Client: The target is a GIY-YIG nuclease family protein from Gammaproteobacteria: MAWSVYIILASDGSLYTGITTDICRRYRQHATGAGAKYFHRGRRPLRVLYRETGHTKSSASRREAAIKQLPRLQKWRLIEAHVT

The starting nanobody, numbered sequentially, is: EVQLVESGGGLVQAGGSLRLFCAASGFISSDSDDAWLRQAPGKRREWVALILNTGEAFYAKSVKDRFTISRDNAKNTVSLQMNSLKPEDTAIYFCAKLHYVPFDVSPSWGQGTQVTVSS

Modelled complex:
Amino acid sequence: MAWSVYIILASDGSLYTGITTDICRRYRQHATGAGAKYFHRGRRPLRVLYRETGHTKSSASRREAAIKQLPRLQKWRLIEAHVT
Amino acid sequence: EVQLVESGGGLVQAGGSLRLFCAASGFISSDSDDAWLRQAPGKRREWVALILNTGEAFYAKSVKDRFTISRDNAKNTVSLQMNSLKPEDTAIYFCAKLHYVPFDVSPSWGQGTQVTVSS
Repeated sequence: MAWSVYIILASDGSLYTGITTDICRRYRQHATGAGAKYFHRGRRPLRVLYRETGHTKSSASRREAAIKQLPRLQKWRLIEAHVT
Repeated sequence: EVQLVESGGGLVQAGGSLRLFCAASGFISSDSDDAWLRQAPGKRREWVALILNTGEAFYAKSVKDRFTISRDNAKNTVSLQMNSLKPEDTAIYFCAKLHYVPFDVSPSWGQGTQVTVSS
């Protein structure tokens, strides 16, 4: 089963990194309060700005951890490369 | 298909202001987002500002409080007001229309307009 790594632009302007096998389901979970705690207390997902498809669970988990350690500027570098 | 044309670029003194425009023609979706990116000589293209179809706007740290992105849906234009310009703002500025696909993004690009800030 293929895993995706993704970055979501949140309503406070922050960037959330996650992994999933089903981005549609996971986005809905985040939007309805059934997802990550990051999206509790009124913080909402706005857009998926970045995806890496075709991962295994282990490679997605390693990539997710690596992206989470990046400064905000470097996460934007990934998004910029993805849209250009 | 949408076509985007940037205008308003030019030469300006440091501390000055400039307003860029991005005119859209052809097929225009009302649910797309708009962005400005820029590319300085020898650098990769970097985001500057993003405005969602809801009107919410987000800015790169280096331009926040100096630049303002606006959209005029009646004229199918997006603008970037650039105040307190610095030599490091010198770049080709590109507008982009970001078509909403809920789980990814599909950009359409303009050709760019040169902004040069002299010291």

Consultant: All structures and outcomes here are predictions, and real binding may differ.

Client: Binder Phe58 rests on target Leu9, Gly13 and Leu46, while Phe103 meets target Ile23, Cys24, Tyr27 and, through its backbone, Arg51. Does the Phe58Thr/Phe103Asn mutant bind less well than the start, our reference?

Consultant: Yes, predicted binding is far weaker, with no reliable pose. Small polar residues probably cannot replace the rings' packing, though neither mutation is isolated.

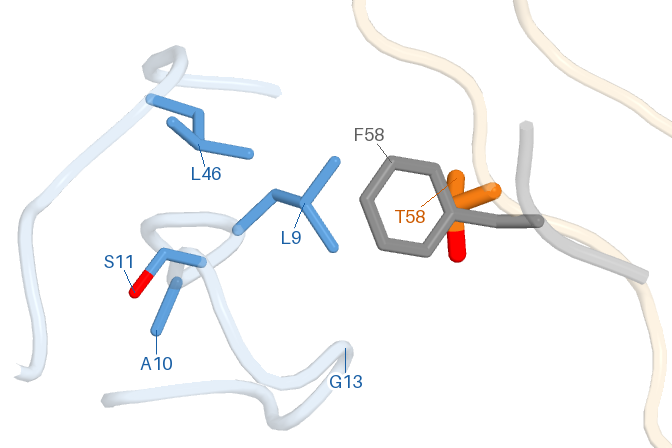
Phe58Thr near target Leu9, Gly13 and Leu46, with the old side chain gray, the new orange and the target blue. These views use one predicted model apiece and draw its polar contacts as dashes; only those that persist from model to model count as bonds in the text.

Client: Binder Asp33 forms a salt bridge with target Arg47. True or false: Asp33Glu strengthens binding.

Consultant: False; predicted binding drops sharply, and the binder's placement is uncertain. The charge is unchanged, so the extra length may spoil the bridge.

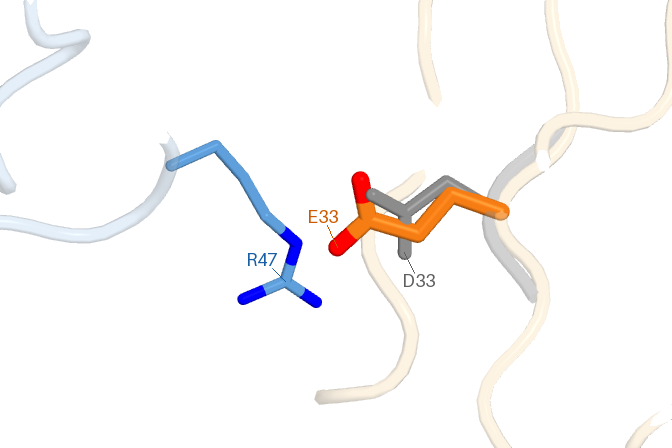
Asp33Glu beside target Arg47, overlaid on the reference pose.

Client: Binder Leu52 lies against target Leu46 and Arg47. After Leu52Ile, how well does it bind?

Consultant: Much less well, the model suggests, with no dependable pose. Branching nearer the backbone may fit poorly in this version of the binder.

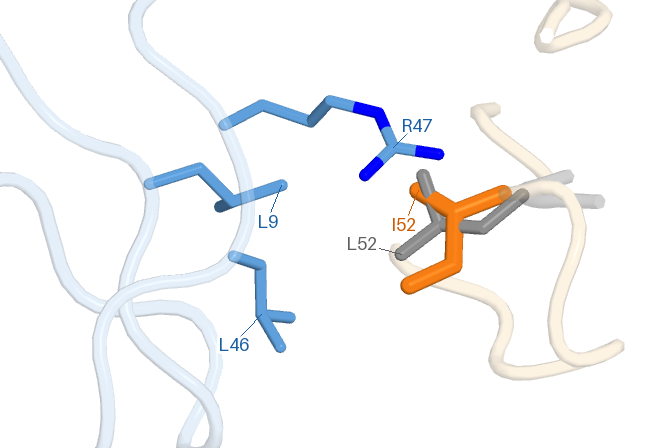
Leu52Ile near target Leu9, Leu46 and Arg47.

Client: Binder Phe103 covers target Ile23, Cys24 and Tyr27, and Val105 grazes target Leu49, His82 and Val83. Does Phe103Leu with Val105Phe raise, lower or preserve binding?

Consultant: It greatly lowers predicted binding, leaving no convincing pose. A ring at 105 might crowd the interface, but either mutation could be responsible.

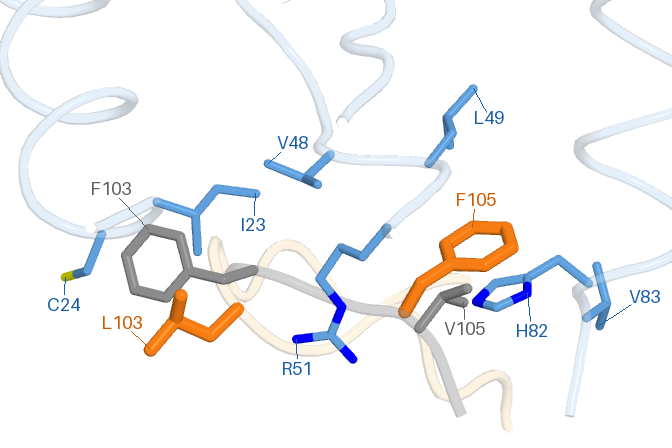
Phe103Leu and Val105Phe among target Ile23, Cys24, Leu49, His82 and Val83.

Client: Binder Pro107, in CDR3, touches target Val83. Does Pro107Gly bind less well than the reference?

Consultant: No, it is predicted to bind far better and becomes the reference. Gly107 forms a backbone-to-backbone hydrogen bond with Val83, plausibly because glycine is flexible and has the amide hydrogen proline lacks. Binder Arg45 gains a salt bridge to target Glu80. Binder Trp47 trades its hydrogen bond with Glu80 for one to the backbone of target Trp76, and reaches target Ile79.

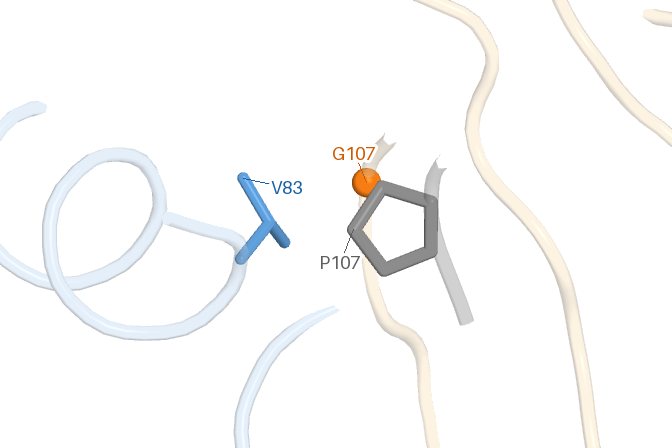
Pro107Gly beside target Val83.

Client: Binder Asp104 leans on target Arg51 and hydrogen-bonds to His82. True or false: Asp104Thr strengthens binding.

Consultant: False; modelled binding weakens. Thr104 holds no lasting contact, and binder Trp47 loses target Ile79. This spot probably prefers a carboxylate.

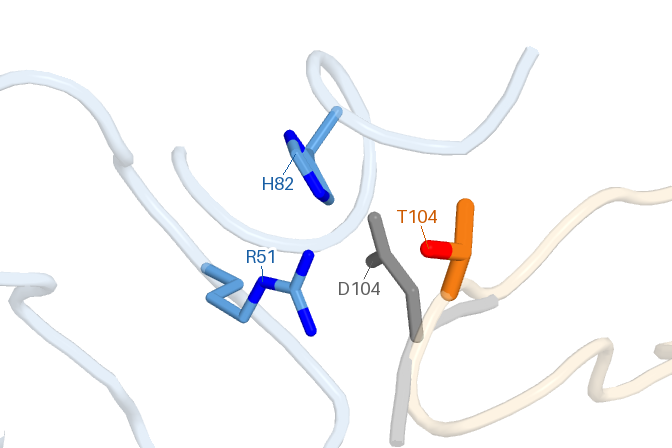
Asp104Thr near target Arg51 and His82.

Client: Binder Ser29 has no stable target contact, while Phe103 now meets target Ile23, Cys24, Tyr27 and Val48. How is binding after Ser29Asp with Phe103Leu?

Consultant: It is expected to improve, and both mutations enter the reference. Asp29, in CDR1, also lacks a steady partner. Leu103 keeps only the Cys24 packing and adds a backbone hydrogen bond to target Arg51, against which binder Asp104 stops packing. These contacts don't clearly explain the gain, and neither mutation can be credited alone.

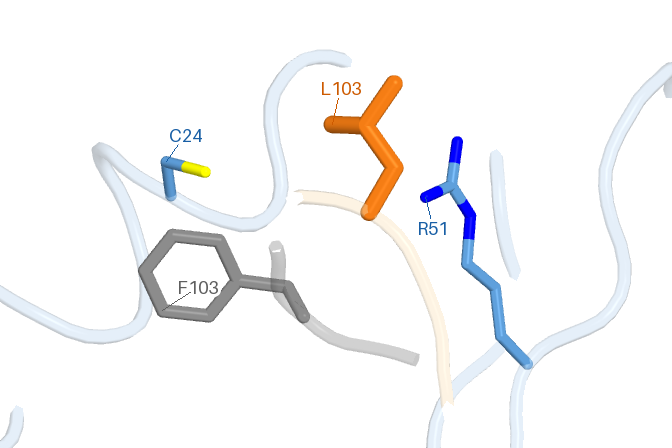
Phe103Leu near target Cys24 and Arg51, with the previous binder overlaid on the new pose.

Client: Consider Phe58His, changing the ring over target Leu9, Gly13 and Leu46. Does it raise, lower or preserve binding?

Consultant: It lowers computed binding steeply, and no trustworthy pose emerges. Histidine is probably too polar for this hydrophobic patch.

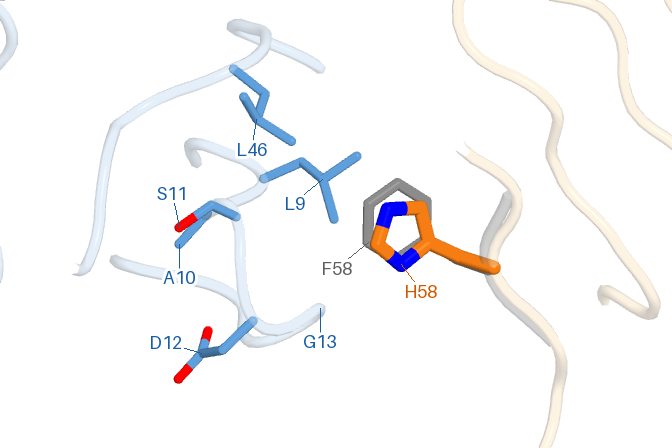
Phe58His overlaid on the reference pose, near target Leu9, Gly13 and Leu46.

Client: Binder Leu98 presses on target Val83. Does the Leu98Ile mutant bind less well?

Consultant: Yes, far less well in the prediction. Ile98 only brushes Val83, suggesting that leucine's shape matters beyond its hydrophobicity.

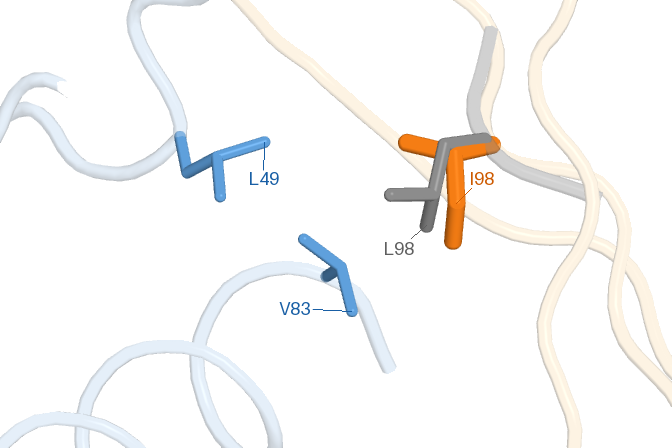
Leu98Ile near target Leu49 and Val83.

Client: Binder Asp104 still hydrogen-bonds to target His82. True or false: Asp104Ser strengthens binding.

Consultant: False; predicted binding is much weaker. Ser104 finds no steady partner, and binder Leu103 and Gly107 lose their backbone bonds. New backbone bonds from binder Pro102 and Val105, to target Arg51 and Thr84 respectively, don't compensate. Aspartate may help hold CDR3 in position.

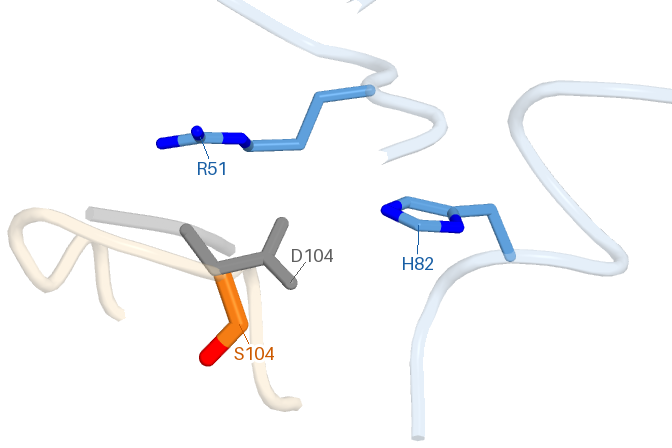
Asp104Ser near target Arg51 and His82.

Client: Next to that Asp104, binder Val105 now sits against target Leu49 and Val83. How is binding after Asp104Gln with Val105Asn?

Consultant: It is predicted to be far worse, with no settled pose. Removing a charge and making a hydrophobic contact polar could both contribute.

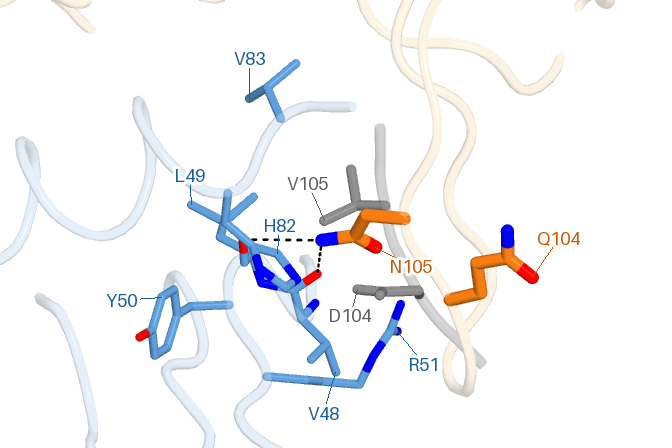
Asp104Gln and Val105Asn near target Leu49, Arg51, His82 and Val83.

Client: Binder Gly107 bonds to the backbone of target Val83. Does Gly107Val raise, lower or preserve binding?

Consultant: It lowers modelled binding greatly. Val107 touches Val83 without the hydrogen bond, and binder Leu98 and Val105 lose packing. Like proline, valine may prevent the backbones from pairing.

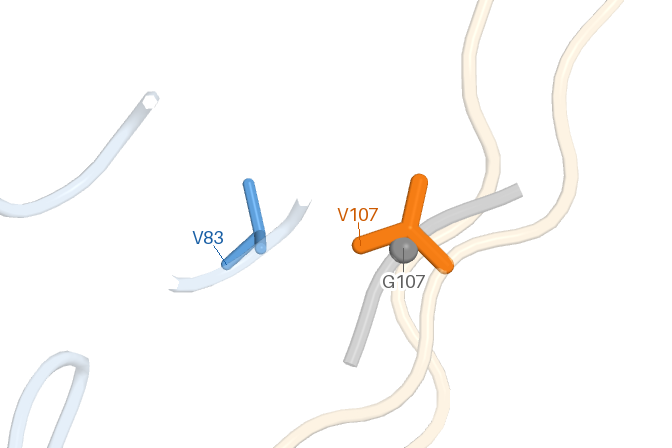
Gly107Val beside target Val83.

Client: Binder Pro102 makes no consistent target contact. Does Pro102Gly bind less well than the reference?

Consultant: No, predicted binding improves, making this the reference. Gly102 has no steady contact either, but its neighbours shift. Leu103 exchanges its backbone bond for packing against target Tyr27 and Val48, and Asp104 swaps target His82 for a salt bridge with Arg51. Added flexibility probably lets the loop settle better.

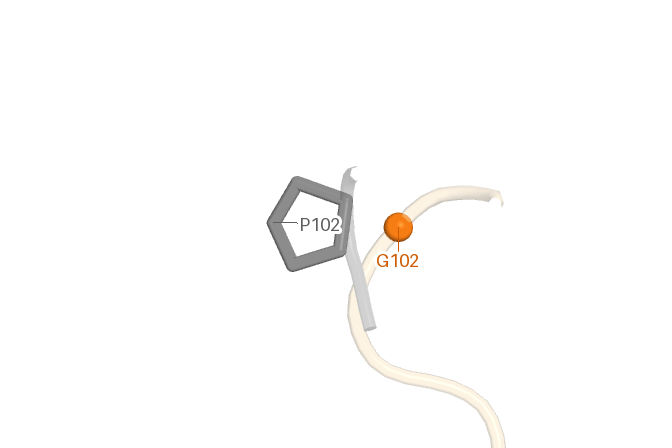
Pro102Gly, with no target residue near enough to draw.

Client: Binder Leu52 contacts target Leu46 and Arg47, and Phe58 covers target Leu9, Gly13 and Leu46. True or false: Leu52Met with Phe58Leu strengthens binding.

Consultant: False; computed binding is weaker. Met52 adds target Leu9 and binder Asp31 pairs with Arg47, but Leu58 misses Leu46 and some packing elsewhere disappears. Losing the broad ring may be the cost, though the two effects cannot be separated.

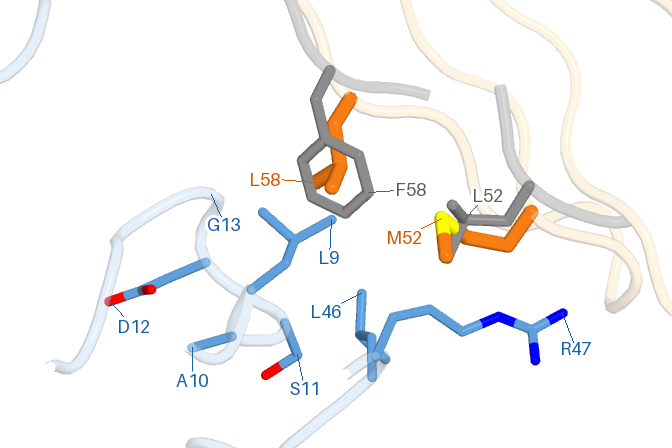
Leu52Met and Phe58Leu near target Leu9, Gly13, Leu46 and Arg47.

Client: Target Arg47 pairs with binder Asp33 and lies against binder Tyr100. How is binding after Asp33Gln with Tyr100Glu?

Consultant: It is expected to be much poorer, and the pose is unresolved. The new glutamate apparently cannot make up for removing both the original charge and the ring.

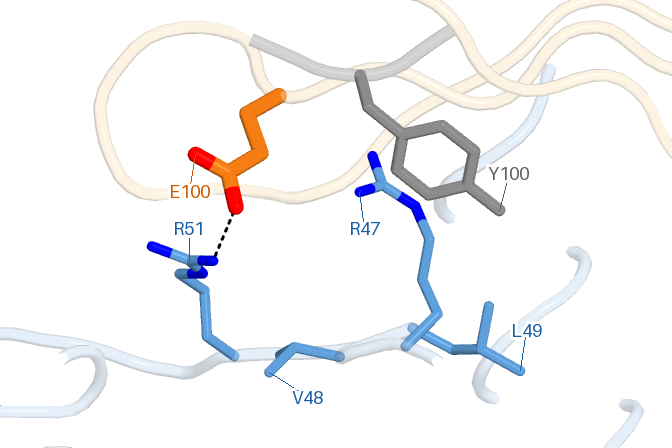
Tyr100Glu near target Arg47, Val48, Leu49 and Arg51.

Client: Consider Leu52Ile on the current reference, where Leu52 still touches target Leu46 and Arg47. Does it raise, lower or preserve binding?

Consultant: It roughly preserves predicted binding, so the reference stays. Ile52 keeps Leu46 but loses Arg47, while binder Asp31 bridges to Arg47 and Phe58 reaches target Ser11. The mutations adopted since its earlier showing may stabilize the interface enough to tolerate it.

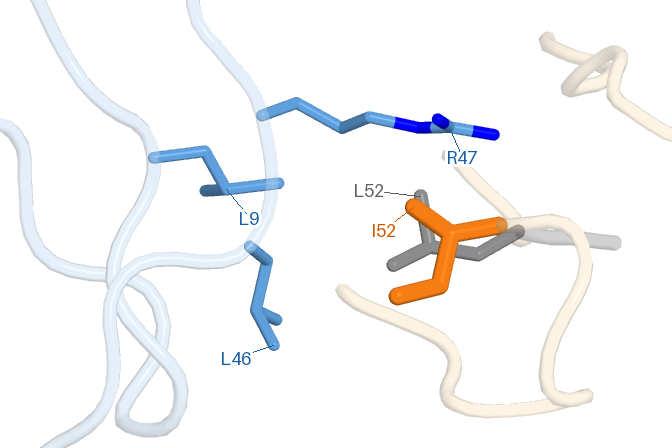
Leu52Ile beside target Leu9, Leu46 and Arg47.

Client: Binder Leu98 still rests on target Val83. Does Leu98Phe bind less well?

Consultant: Yes, far less well by prediction. Phe98 retains Val83, while binder Trp47 loses target Ile79, which hardly explains so large a drop. As with isoleucine, the shape may fit poorly.

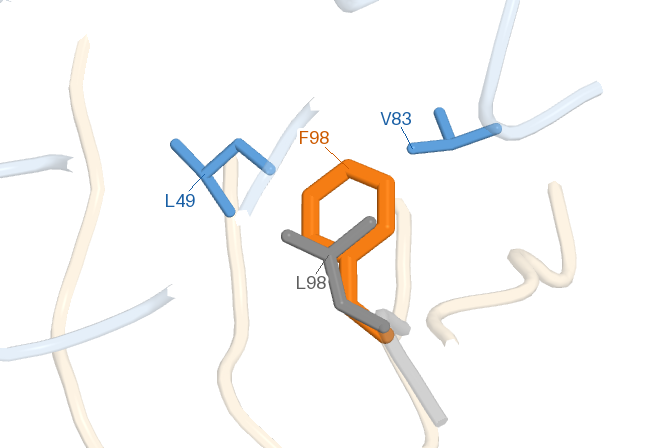
Leu98Phe near target Leu49 and Val83.

Client: Which design ranks best overall?

Consultant: The one with Ser29Asp, Pro102Gly, Phe103Leu and Pro107Gly, predicted to bind far better than the start: EVQLVESGGGLVQAGGSLRLFCAASGFIDSDSDDAWLRQAPGKRREWVALILNTGEAFYAKSVKDRFTISRDNAKNTVSLQMNSLKPEDTAIYFCAKLHYVGLDVSGSWGQGTQVTVSS

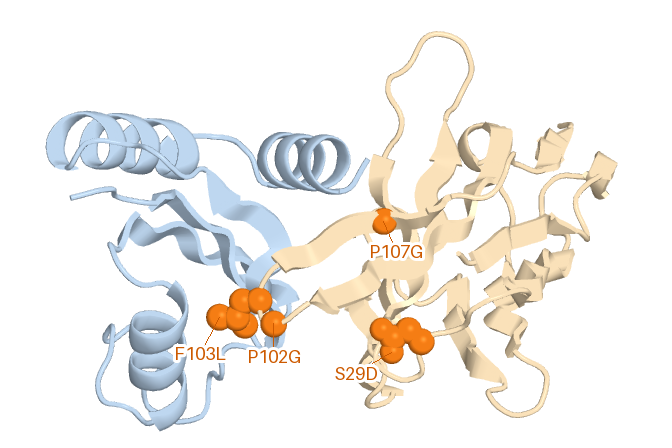
The final complex, with the target pale blue, the binder pale orange and side chains that differ from the start as orange spheres.

Client: What does this target want from a binder?

Consultant: The predictions favor glycine at two CDR3 positions: most clearly 107, for backbone pairing with target Val83, and also 102. They favor short acidic side chains, binder Asp33 and Asp104, opposite target Arg47 and Arg51.

They also favor well-fitted hydrophobic groups: binder Phe58 over target Leu9 and Leu46, with leucine or possibly isoleucine at 52 alongside, Leu98 and Val105 against target Val83, and Leu103 on the target helix bearing Cys24 and Tyr27. Binder Tyr100 flanks target Arg47, and framework Arg45 and Trp47 engage the helix around target Glu80, though none of these three is varied alone.

They disfavor proline or valine at 107, polar residues at 58, a longer acid at 33, neutral replacements at 104, and isoleucine or phenylalanine at 98. Even conservative swaps can be costly, and the cost can depend on the rest of the binder.